Our starting design is a nanobody that sits against a helical patch of its target, with its CDR3 loop lying along a neighbouring strand and its framework resting on nearby loops. The target is the UPF0125 protein E6H57_08015 from Pseudomonadota, or possibly one domain of it.

Here is the target: MATIRVEVVYARPEGADAVTVRLASDATVADALVASGILQRHPEALGSKVGIFGKLVAHDVRIADGDRVEIYRPLAIDPKEARRARAKQSKAARARRKRVR

And here is the starting nanobody: QVQLQESGGGLVQPGGSLRLSCAASGSTSGSLYMGWYRQTPGNQRELVATIMSDGGTIYADSLKGRFTISRENAENTVYLQMNSLKPEDTAIYYCKYLQQTGEGEFAAYWGQGTQVTVSS

Computed backbone of the complex, before any changes:
Amino acid sequence: MATIRVEVVYARPEGADAVTVRLASDATVADALVASGILQRHPEALGSKVGIFGKLVAHDVRIADGDRVEIYRPLAIDPKEARRARAKQSKAARARRKRVR
Amino acid sequence: QVQLQESGGGLVQPGGSLRLSCAASGSTSGSLYMGWYRQTPGNQRELVATIMSDGGTIYADSLKGRFTISRENAENTVYLQMNSLKPEDTAIYYCKYLQQTGEGEFAAYWGQGTQVTVSS
């Protein structure tokens, strides 16, 4: 059975906890989180949002060989991230926007 | 080798409840989590809930508050209590078992699935 190698990272101001795990090729984000042991070492991360290459993903998303699963710190800054994302999207949309005819 | 046996599926009216069970047998040492996924035809399996060996749980956001996962640690049995069932909950429900088999080595096992049908 083919396996995939996935890195799980939980970064904090005082340092990062990073673990590489080998999982079955049909593994999900949830599998990687649990297999890493990070949720046990850092219980505050249970239920945190998770990303792959900077994009939020659901826990049932299939992961691929070489993926880096990032556990985000608890939700203290989520509204600011949403505002920044909307502002960036607005700029891109304005640049692409067609003239009204 | 781990074998999983699901039970408790069936036909139920909207608003009803079901309790699914999944029992793990075989070489069950090193259990990390047990959980439930569900699948409709033509779609990928989606997470419903997991419970880790230390009791931590993860739920799909859309199911929060209606479903409860629990585990009998000594018996390697997981339960899914499903309340306030809706037609969109109709699916095959699969038990999943994640096991550590060595340092940095893990295996996942799936049950054969149990059908849940919510229809008036």
């Amino acid at each position: 059975m083919a396996t995939i190698r996935v890195e799980v990272v939980y970064a904090r101001p005082e340092g990062a906890d990073a673990v590489t795990v080998r999982l079955a090729s049909d593994a999900t984000v949830a599998d990687a989180l649990v297999a890493s042991g990070i949720l046990q070492r850092h219980p505050e991360a249970l239920g945190s949002k998770v990303g792959i290459f900077g994009k939020l993903v659901a826990h049932d998303v299939r992961i691929a060989d070489g993926d880096r699963v990032e556990i985000y710190r608890p939700l203290a800054i989520d509204p600011k991230e949403a505002r920044r994302a909307r502002a960036k999207q607005s700029k891109a949309a304005r640049a692409r926007r067609k003239r009204v005819r | 080798q781990v074998q999983l046996q699901e039970s408790g599926g069936g036909l139920v009216q909207p608003g009803g409840s079901l309790r699914l069970s999944c029992a793990a047998s075989g070489s069950t040492s090193g259990s990390l989590y047990m959980g439930w996924y569900r699948q409709t035809p033509g779609n990928q399996r989606e997470l419903v809930a997991t419970i880790m060996s230390d009791g931590g749980t993860i739920y799909a956001d859309s199911l929060k508050g209606r479903f409860t996962i629990s585990r009998e640690n000594a018996e390697n049995t997981v339960y899914l209590q499903m309340n306030s069932l809706k037609p969109e909950d109709t699916a095959i429900y699969y038990c999943k078992y994640l096991q550590q088999t060595g340092e940095g080595e893990f295996a996942a096992y799936w049950g054969q699935g149990t059908q849940v049908t919510v229809s008036s």

Every structure you will hear about, and every gain, loss or tie, is a computational estimate, with nothing measured. Residues are numbered sequentially along each chain, without an antibody numbering scheme.

At the centre are the target's Asp31 and Val34. The binder's Lys96 forms a salt bridge with Asp31, while its Tyr33 and Leu98 lean on both residues. In CDR3, Gly104 pairs backbones with target Arg22, and Phe106 lies against a hydrophobic patch. In CDR2, Met52 covers target Val34 and Leu39, and Ile58 meets target His59. Framework residues Tyr37 and Leu47 hydrogen-bond to target Thr28 and Asp60, respectively. Each new design is built on the best one so far, which I'll call the reference.

We begin in CDR3. Taken alone, the Phe106→Leu variant may well bind the target far less tightly than the reference. The binder's phenylalanine lies across target Val21, Leu23 and Ala35, and with leucine the model cannot settle on a binding arrangement. Leucine is hydrophobic too, so I infer that this patch needs the breadth of a flat ring.

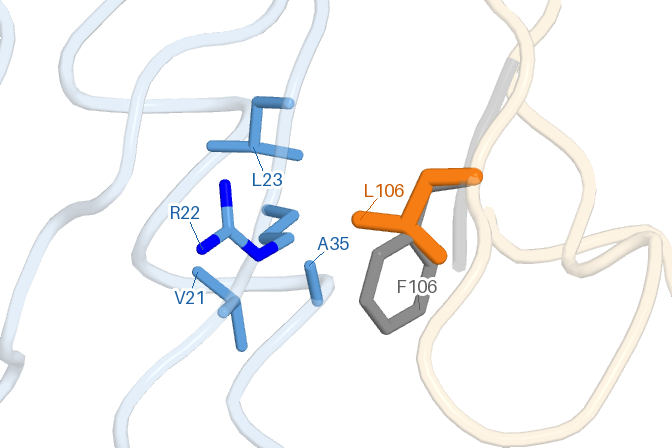
Phe106→Leu, laid onto the earlier pose beside target Val21, Leu23 and Ala35, with the old side chain gray, the new one orange and the target's residues blue. Only one of the repeated predictions is pictured each time, with dashes for its possible hydrogen bonds; the discussion ignores those that don't recur across predictions.

As for Leu32→Met/Tyr33→Arg/Leu98→Ser, this binder is predicted to hold the target much more loosely. Its Leu32 only grazes the helix, but Tyr33 and Leu98 cover target Asp31 and Val34, and the tyrosine hydrogen-bonds to that aspartate. The variant has no reliable placement. Putting polar side chains over the valine could be costly, though we cannot single out one change.

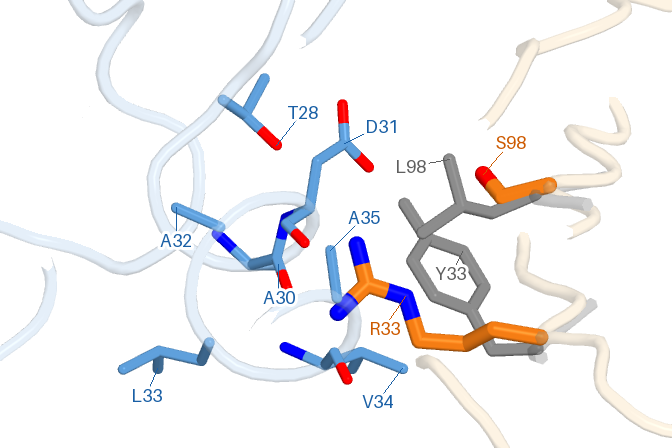
Tyr33→Arg and Leu98→Ser, laid onto the earlier pose near target Asp31 and Val34.

Relative to the reference, Met52→Leu/Gly104→Thr/Phe106→His seems to disfavor complex formation in the model. Yet the contacts survive. Leucine still covers target Val34 and Leu39, threonine keeps the backbone bond to target Arg22, and histidine occupies the hydrophobic patch while adding a bond to Arg22's backbone. A more polar ring may suit that patch less well, but the contacts don't explain the drop.

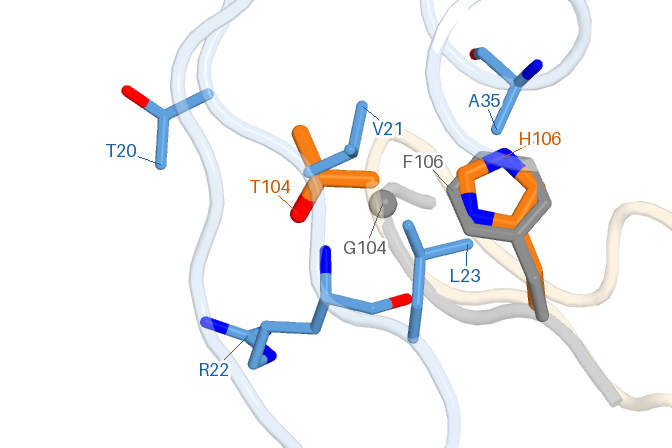
Phe106→His and Gly104→Thr beside target Val21, Arg22, Leu23 and Ala35.

Now to CDR1. On this prediction, Tyr33→Leu would make binding weaker. Leucine has no hydroxyl to offer target Asp31, and its branched shape differs from the ring that lies on target Val34. The variant's position on the target is uncertain, so we cannot say which difference matters.

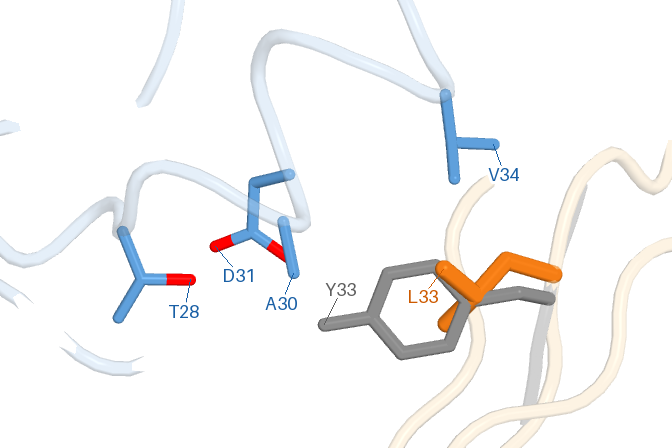
Tyr33→Leu near target Asp31 and Val34.

Consider Ser53→Thr/Thr57→Ser/Phe106→Tyr. The predicted affinity is neither appreciably raised nor lowered. The binder's positions 53 and 57 are peripheral, with at most a glancing touch on target Gln40 and Leu46. Tyrosine preserves the ring contacts at 106 and adds a hydrogen bond to the backbone of target Ala35, with no net benefit in this combination. We keep the starting design.

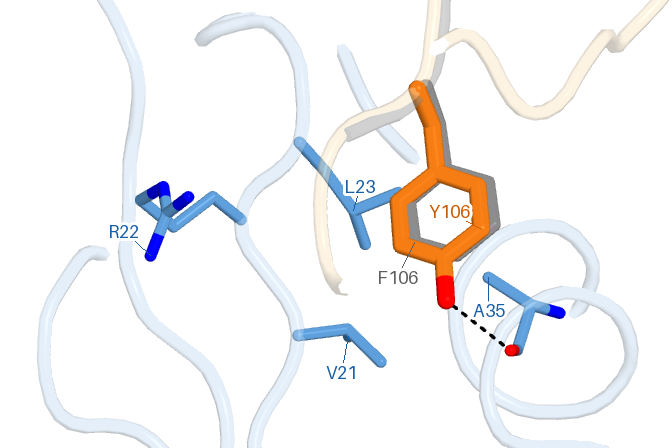
Phe106→Tyr among target Val21, Leu23 and Ala35.

So, Tyr33→Ala/Leu98→Val/Gly104→Arg versus the reference: the variant is expected to bind more weakly. Alanine still reaches target Val34 but gives up Asp31, and the shorter valine at 98 only brushes Asp31. Arginine simply keeps glycine's backbone bond. Elsewhere, binder Leu47 loses its hydrogen bond to target Asp60, although it and Ile58 pick up other contacts. Shrinking two central side chains together plausibly leaves the helix poorly covered.

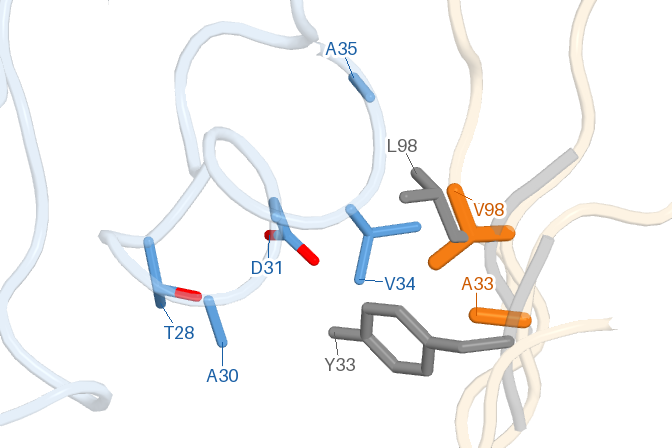
Tyr33→Ala and Leu98→Val facing target Asp31 and Val34.

On its own, Asp54→Gln may well bind about as tightly as the reference. The longer, neutral side chain turns a marginal touch on target Gln40 into real contact. That this earns nothing suggests the CDR2 rim contributes little here, and we leave the change behind.

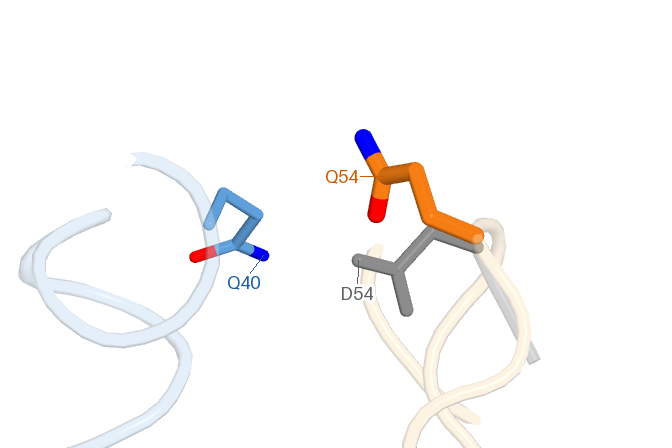
Asp54→Gln beside target Gln40.

With Tyr33→Asn/Thr57→Ile/Phe106→Thr, the modelled binder holds the target more loosely. Asparagine keeps target Val34 but loses Asp31, and position 57 stays marginal. Threonine bonds to the backbone of target Arg22 but leaves the hydrophobic patch vacant. Binder Leu98 also slips off Val34 and Leu47 loses its bond to target Asp60, while binder Asp61 gains one to target His59. The new polar contacts apparently cannot make up for what is lost.

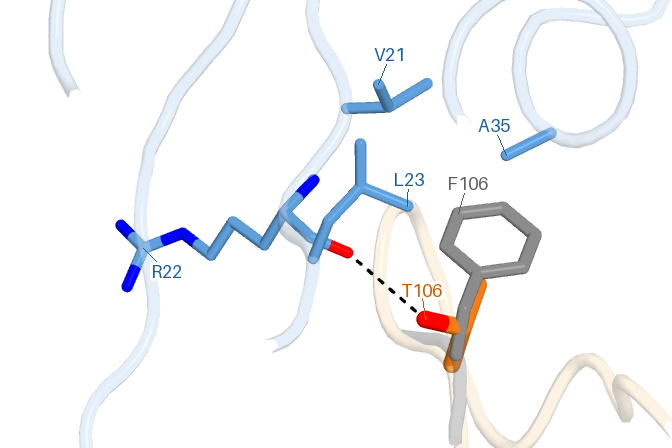
Phe106→Thr near target Val21, Arg22, Leu23 and Ala35.

Against the reference, Ile58→Val seems to disfavor the predicted complex strongly. The binder's isoleucine rests against target His59, and removing just one carbon leaves no dependable model of the pair. Perhaps that reach is needed, but one modest contact hardly accounts for so large an effect.

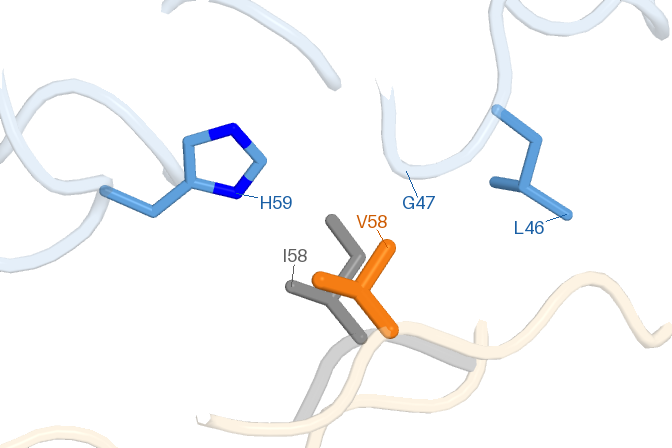
Ile58→Val near target Leu46 and His59.

By this calculation, Tyr33→Ser/Gly104→Arg/Glu105→Leu would make binding stronger. Serine keeps target Val34 and lets go of Asp31. Arginine retains the backbone bond to target Arg22 and now also lies against target Val19, while leucine settles on Arg22, which glutamate hardly reached. Remember that arginine has a long hydrocarbon stem, so it can offer a leucine a surface to rest on.

Better coverage of the strand is a reasonable explanation, but no change is isolated, and Arg104 has already appeared in a design predicted to be weaker. We do learn that tyrosine at 33 is dispensable in this setting. All three changes go into the new reference.

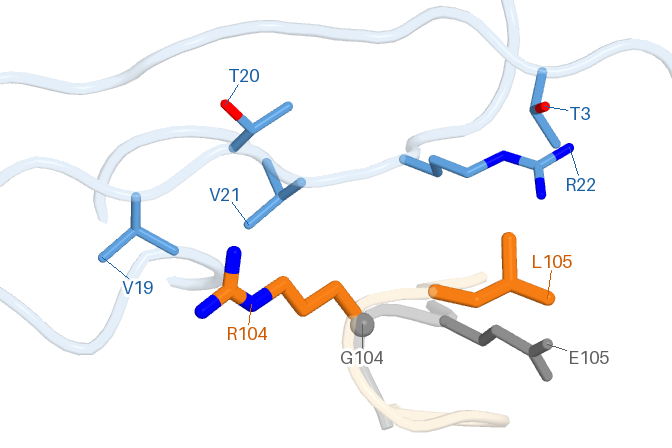
Gly104→Arg and Glu105→Leu along the target strand bearing Val19, Val21 and Arg22.

Consider Phe106→Tyr, this time by itself. Relative to the updated reference, the computed affinity is lowered. Here the phenylalanine also pairs backbones with target Arg22. Tyrosine keeps the hydrophobic patch and bonds to the backbone of target Ala35, but that pairing disappears, as does binder Leu98's contact with target Asp31. Accommodating the hydroxyl may pull the loop slightly out of place.

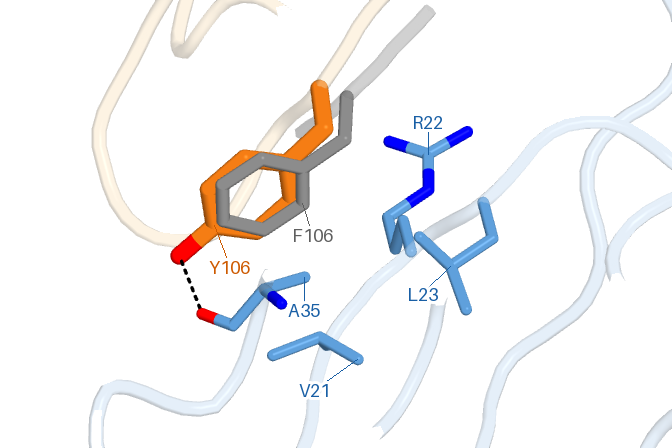
Phe106→Tyr beside target Val21, Arg22, Leu23 and Ala35.

Next, Leu32→Met versus the reference: the variant is predicted to bind tighter. In this background both CDR1 side chains rest on target Val34, so the contacts don't reveal why. Flexible, unbranched methionine may simply fit the helix better. We met it earlier in a much poorer combination, but here it is tested alone, and we carry it forward.

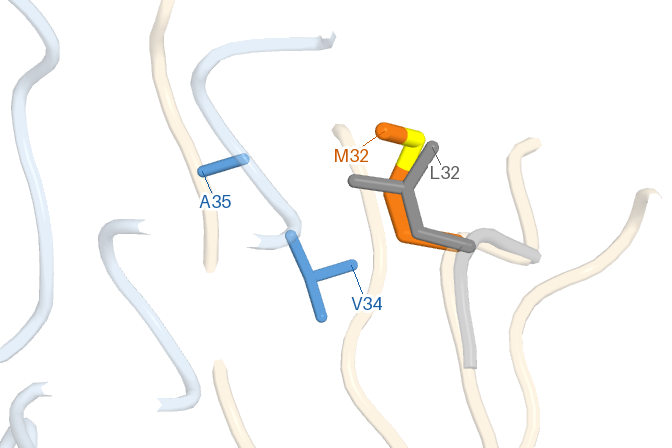
Leu32→Met beside target Val34 and Ala35.

The Met32→Leu/Arg104→Tyr/Leu105→Ala variant may well bind far less tightly than the reference. Restored Leu32 only skims the helix, and alanine is too short to cover target Arg22. Tyrosine keeps target Val19 and the backbone bond, but loses a contact arginine makes with Val21 in this reference. Binder Asp54 and Leu98 also let go of target Gln40 and Asp31, respectively. The interface thins in several places, and the cost is probably shared.

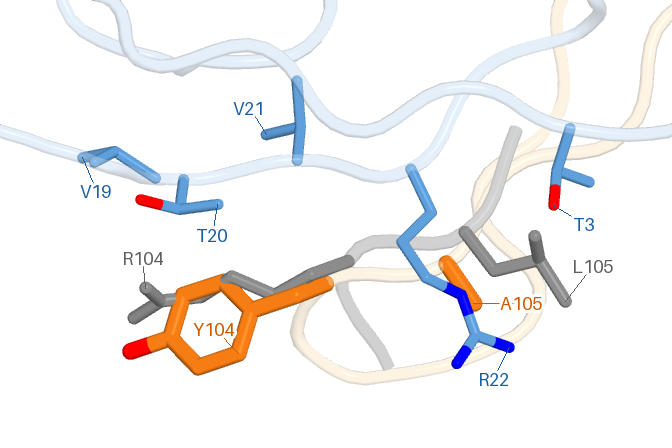
Arg104→Tyr and Leu105→Ala along target Val19, Val21 and Arg22.

Turning to Ala108→His, this binder is computed to grip the target more tightly. The CDR3 alanine makes no consistent contact. Histidine reaches a target loop, lies against Asp26 and Ala27, and hydrogen-bonds to Asp26. A ring that can donate a hydrogen bond suits an acidic neighbour, and the added surface likely explains the gain. His108 joins the reference.

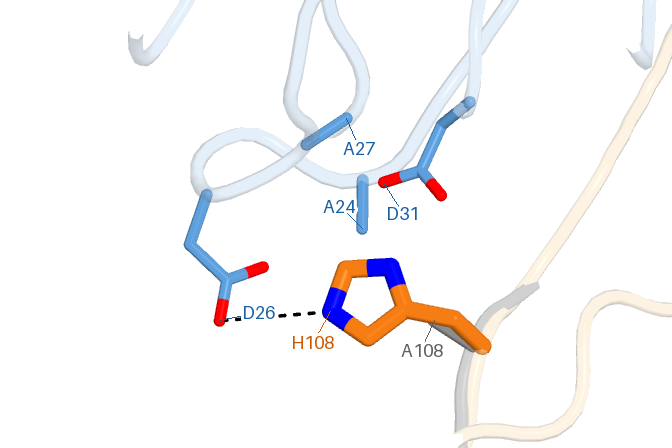
Ala108→His near target Asp26 and Ala27.

Relative to this reference, Phe106→Tyr seems to leave modelled complex formation essentially unaffected. Tyrosine again covers the patch and bonds to target Ala35's backbone, and now the backbone pairing with target Arg22 survives. That may be why it costs nothing this time. Still, the hydroxyl brings no advantage, so phenylalanine stays.

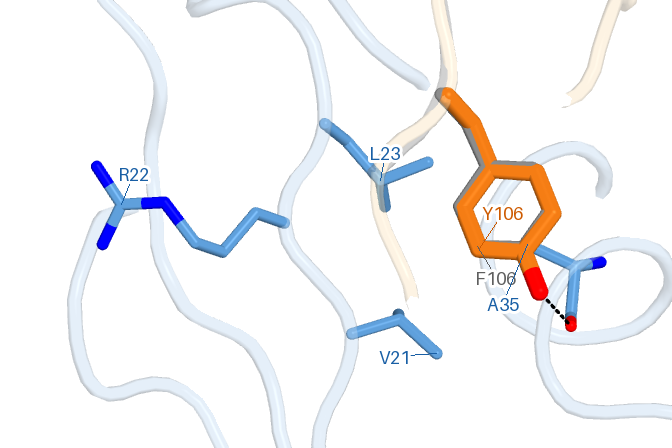
Phe106→Tyr with target Val21, Arg22, Leu23 and Ala35.

On this prediction, Lys96→Tyr would make binding much weaker. The CDR3 lysine supplies the salt bridge to target Asp31, and tyrosine substitutes a bulky, neutral ring. No trustworthy complex emerges. The likeliest reading is that this central aspartate needs its positive partner, though crowding could contribute.

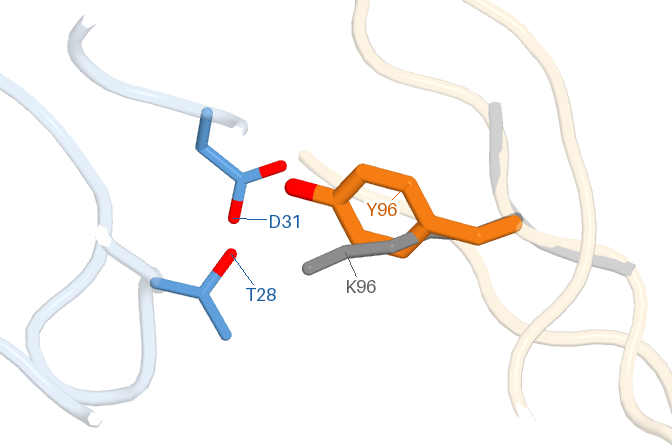
Lys96→Tyr, laid onto the earlier pose near target Thr28 and Asp31.

Consider Asp54→Thr/Ile58→Tyr/Arg104→Tyr. The expected affinity is lowered. Threonine keeps target Gln40, Tyr104 keeps target Val19 and the backbone bond, and Tyr58 adds target Ala30 to its contact with His59. The visible loss is binder Tyr37's packing against target Thr28. A larger residue at 58 might displace the framework, but these changes cannot be separated.

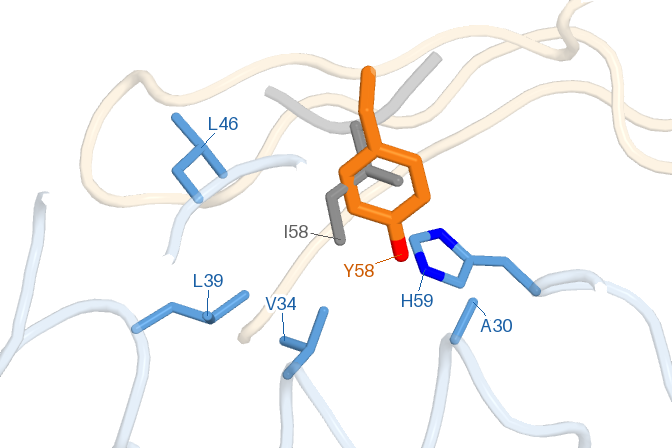
Ile58→Tyr among target Ala30, Val34, Leu39 and His59.

And Ser53→Asp versus the reference: they are predicted to bind about the same. The binder's serine just brushes target Gln40, and aspartate has no lasting contact, so there is apparently little at stake here. The change is not kept.

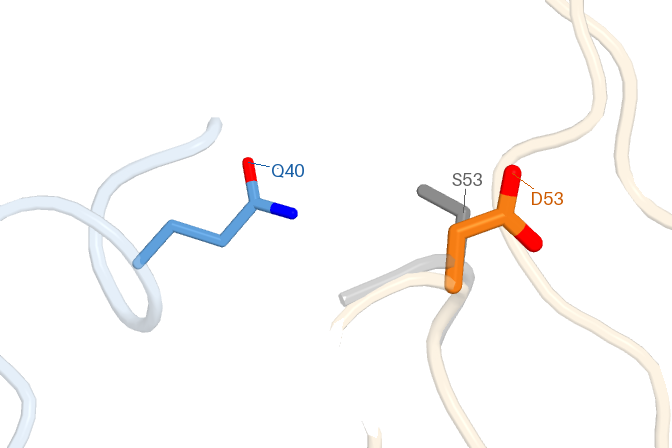
Ser53→Asp near target Gln40.

That leaves the design carrying Leu32→Met/Tyr33→Ser/Gly104→Arg/Glu105→Leu/Ala108→His as the best overall. It is predicted to bind far better than the start, and its interface is modelled with confidence.

Here is its sequence: QVQLQESGGGLVQPGGSLRLSCAASGSTSGSMSMGWYRQTPGNQRELVATIMSDGGTIYADSLKGRFTISRENAENTVYLQMNSLKPEDTAIYYCKYLQQTGERLFAHYWGQGTQVTVSS

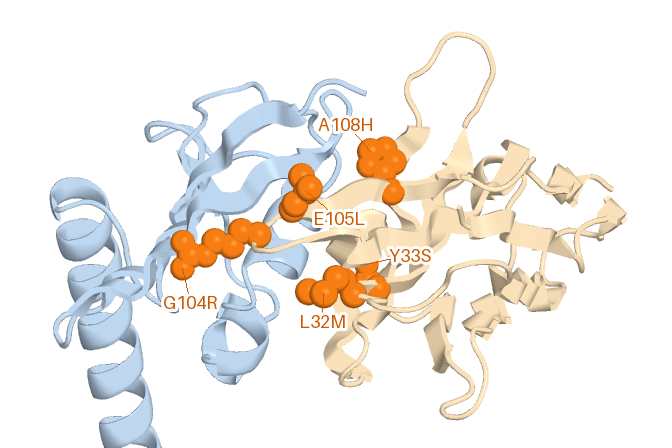
The whole final complex, with the target pale blue, the binder pale orange and the side chains that differ from the start as orange spheres.

So what does this target want? At the helix, the predictions favor a positive Lys96 opposite target Asp31, with the binder's Met32, Met52 and Leu98 giving hydrophobic cover to target Val34. A small serine at 33 works alongside the accompanying CDR3 changes. On the strand, they favor backbone pairing with target Arg22, the long Arg104 and Leu105 over target Val19 and Arg22, and a nonpolar ring at 106 over target Val21, Leu23 and Ala35. His108 extends the interface to target Asp26, while Ile58, Tyr37 and Leu47 hold the other loops.

The predictions argue against replacing Lys96 with a neutral ring, shortening Ile58, putting leucine at 33 or giving up the ring at 106. The changes tried at rim positions 53, 54 and 57 offer no gain. And they suggest caution about hydrogen bonds for their own sake: the changes favored here cover more of the target, or perhaps fit it better, while leaving the salt bridge and backbone pairing in place.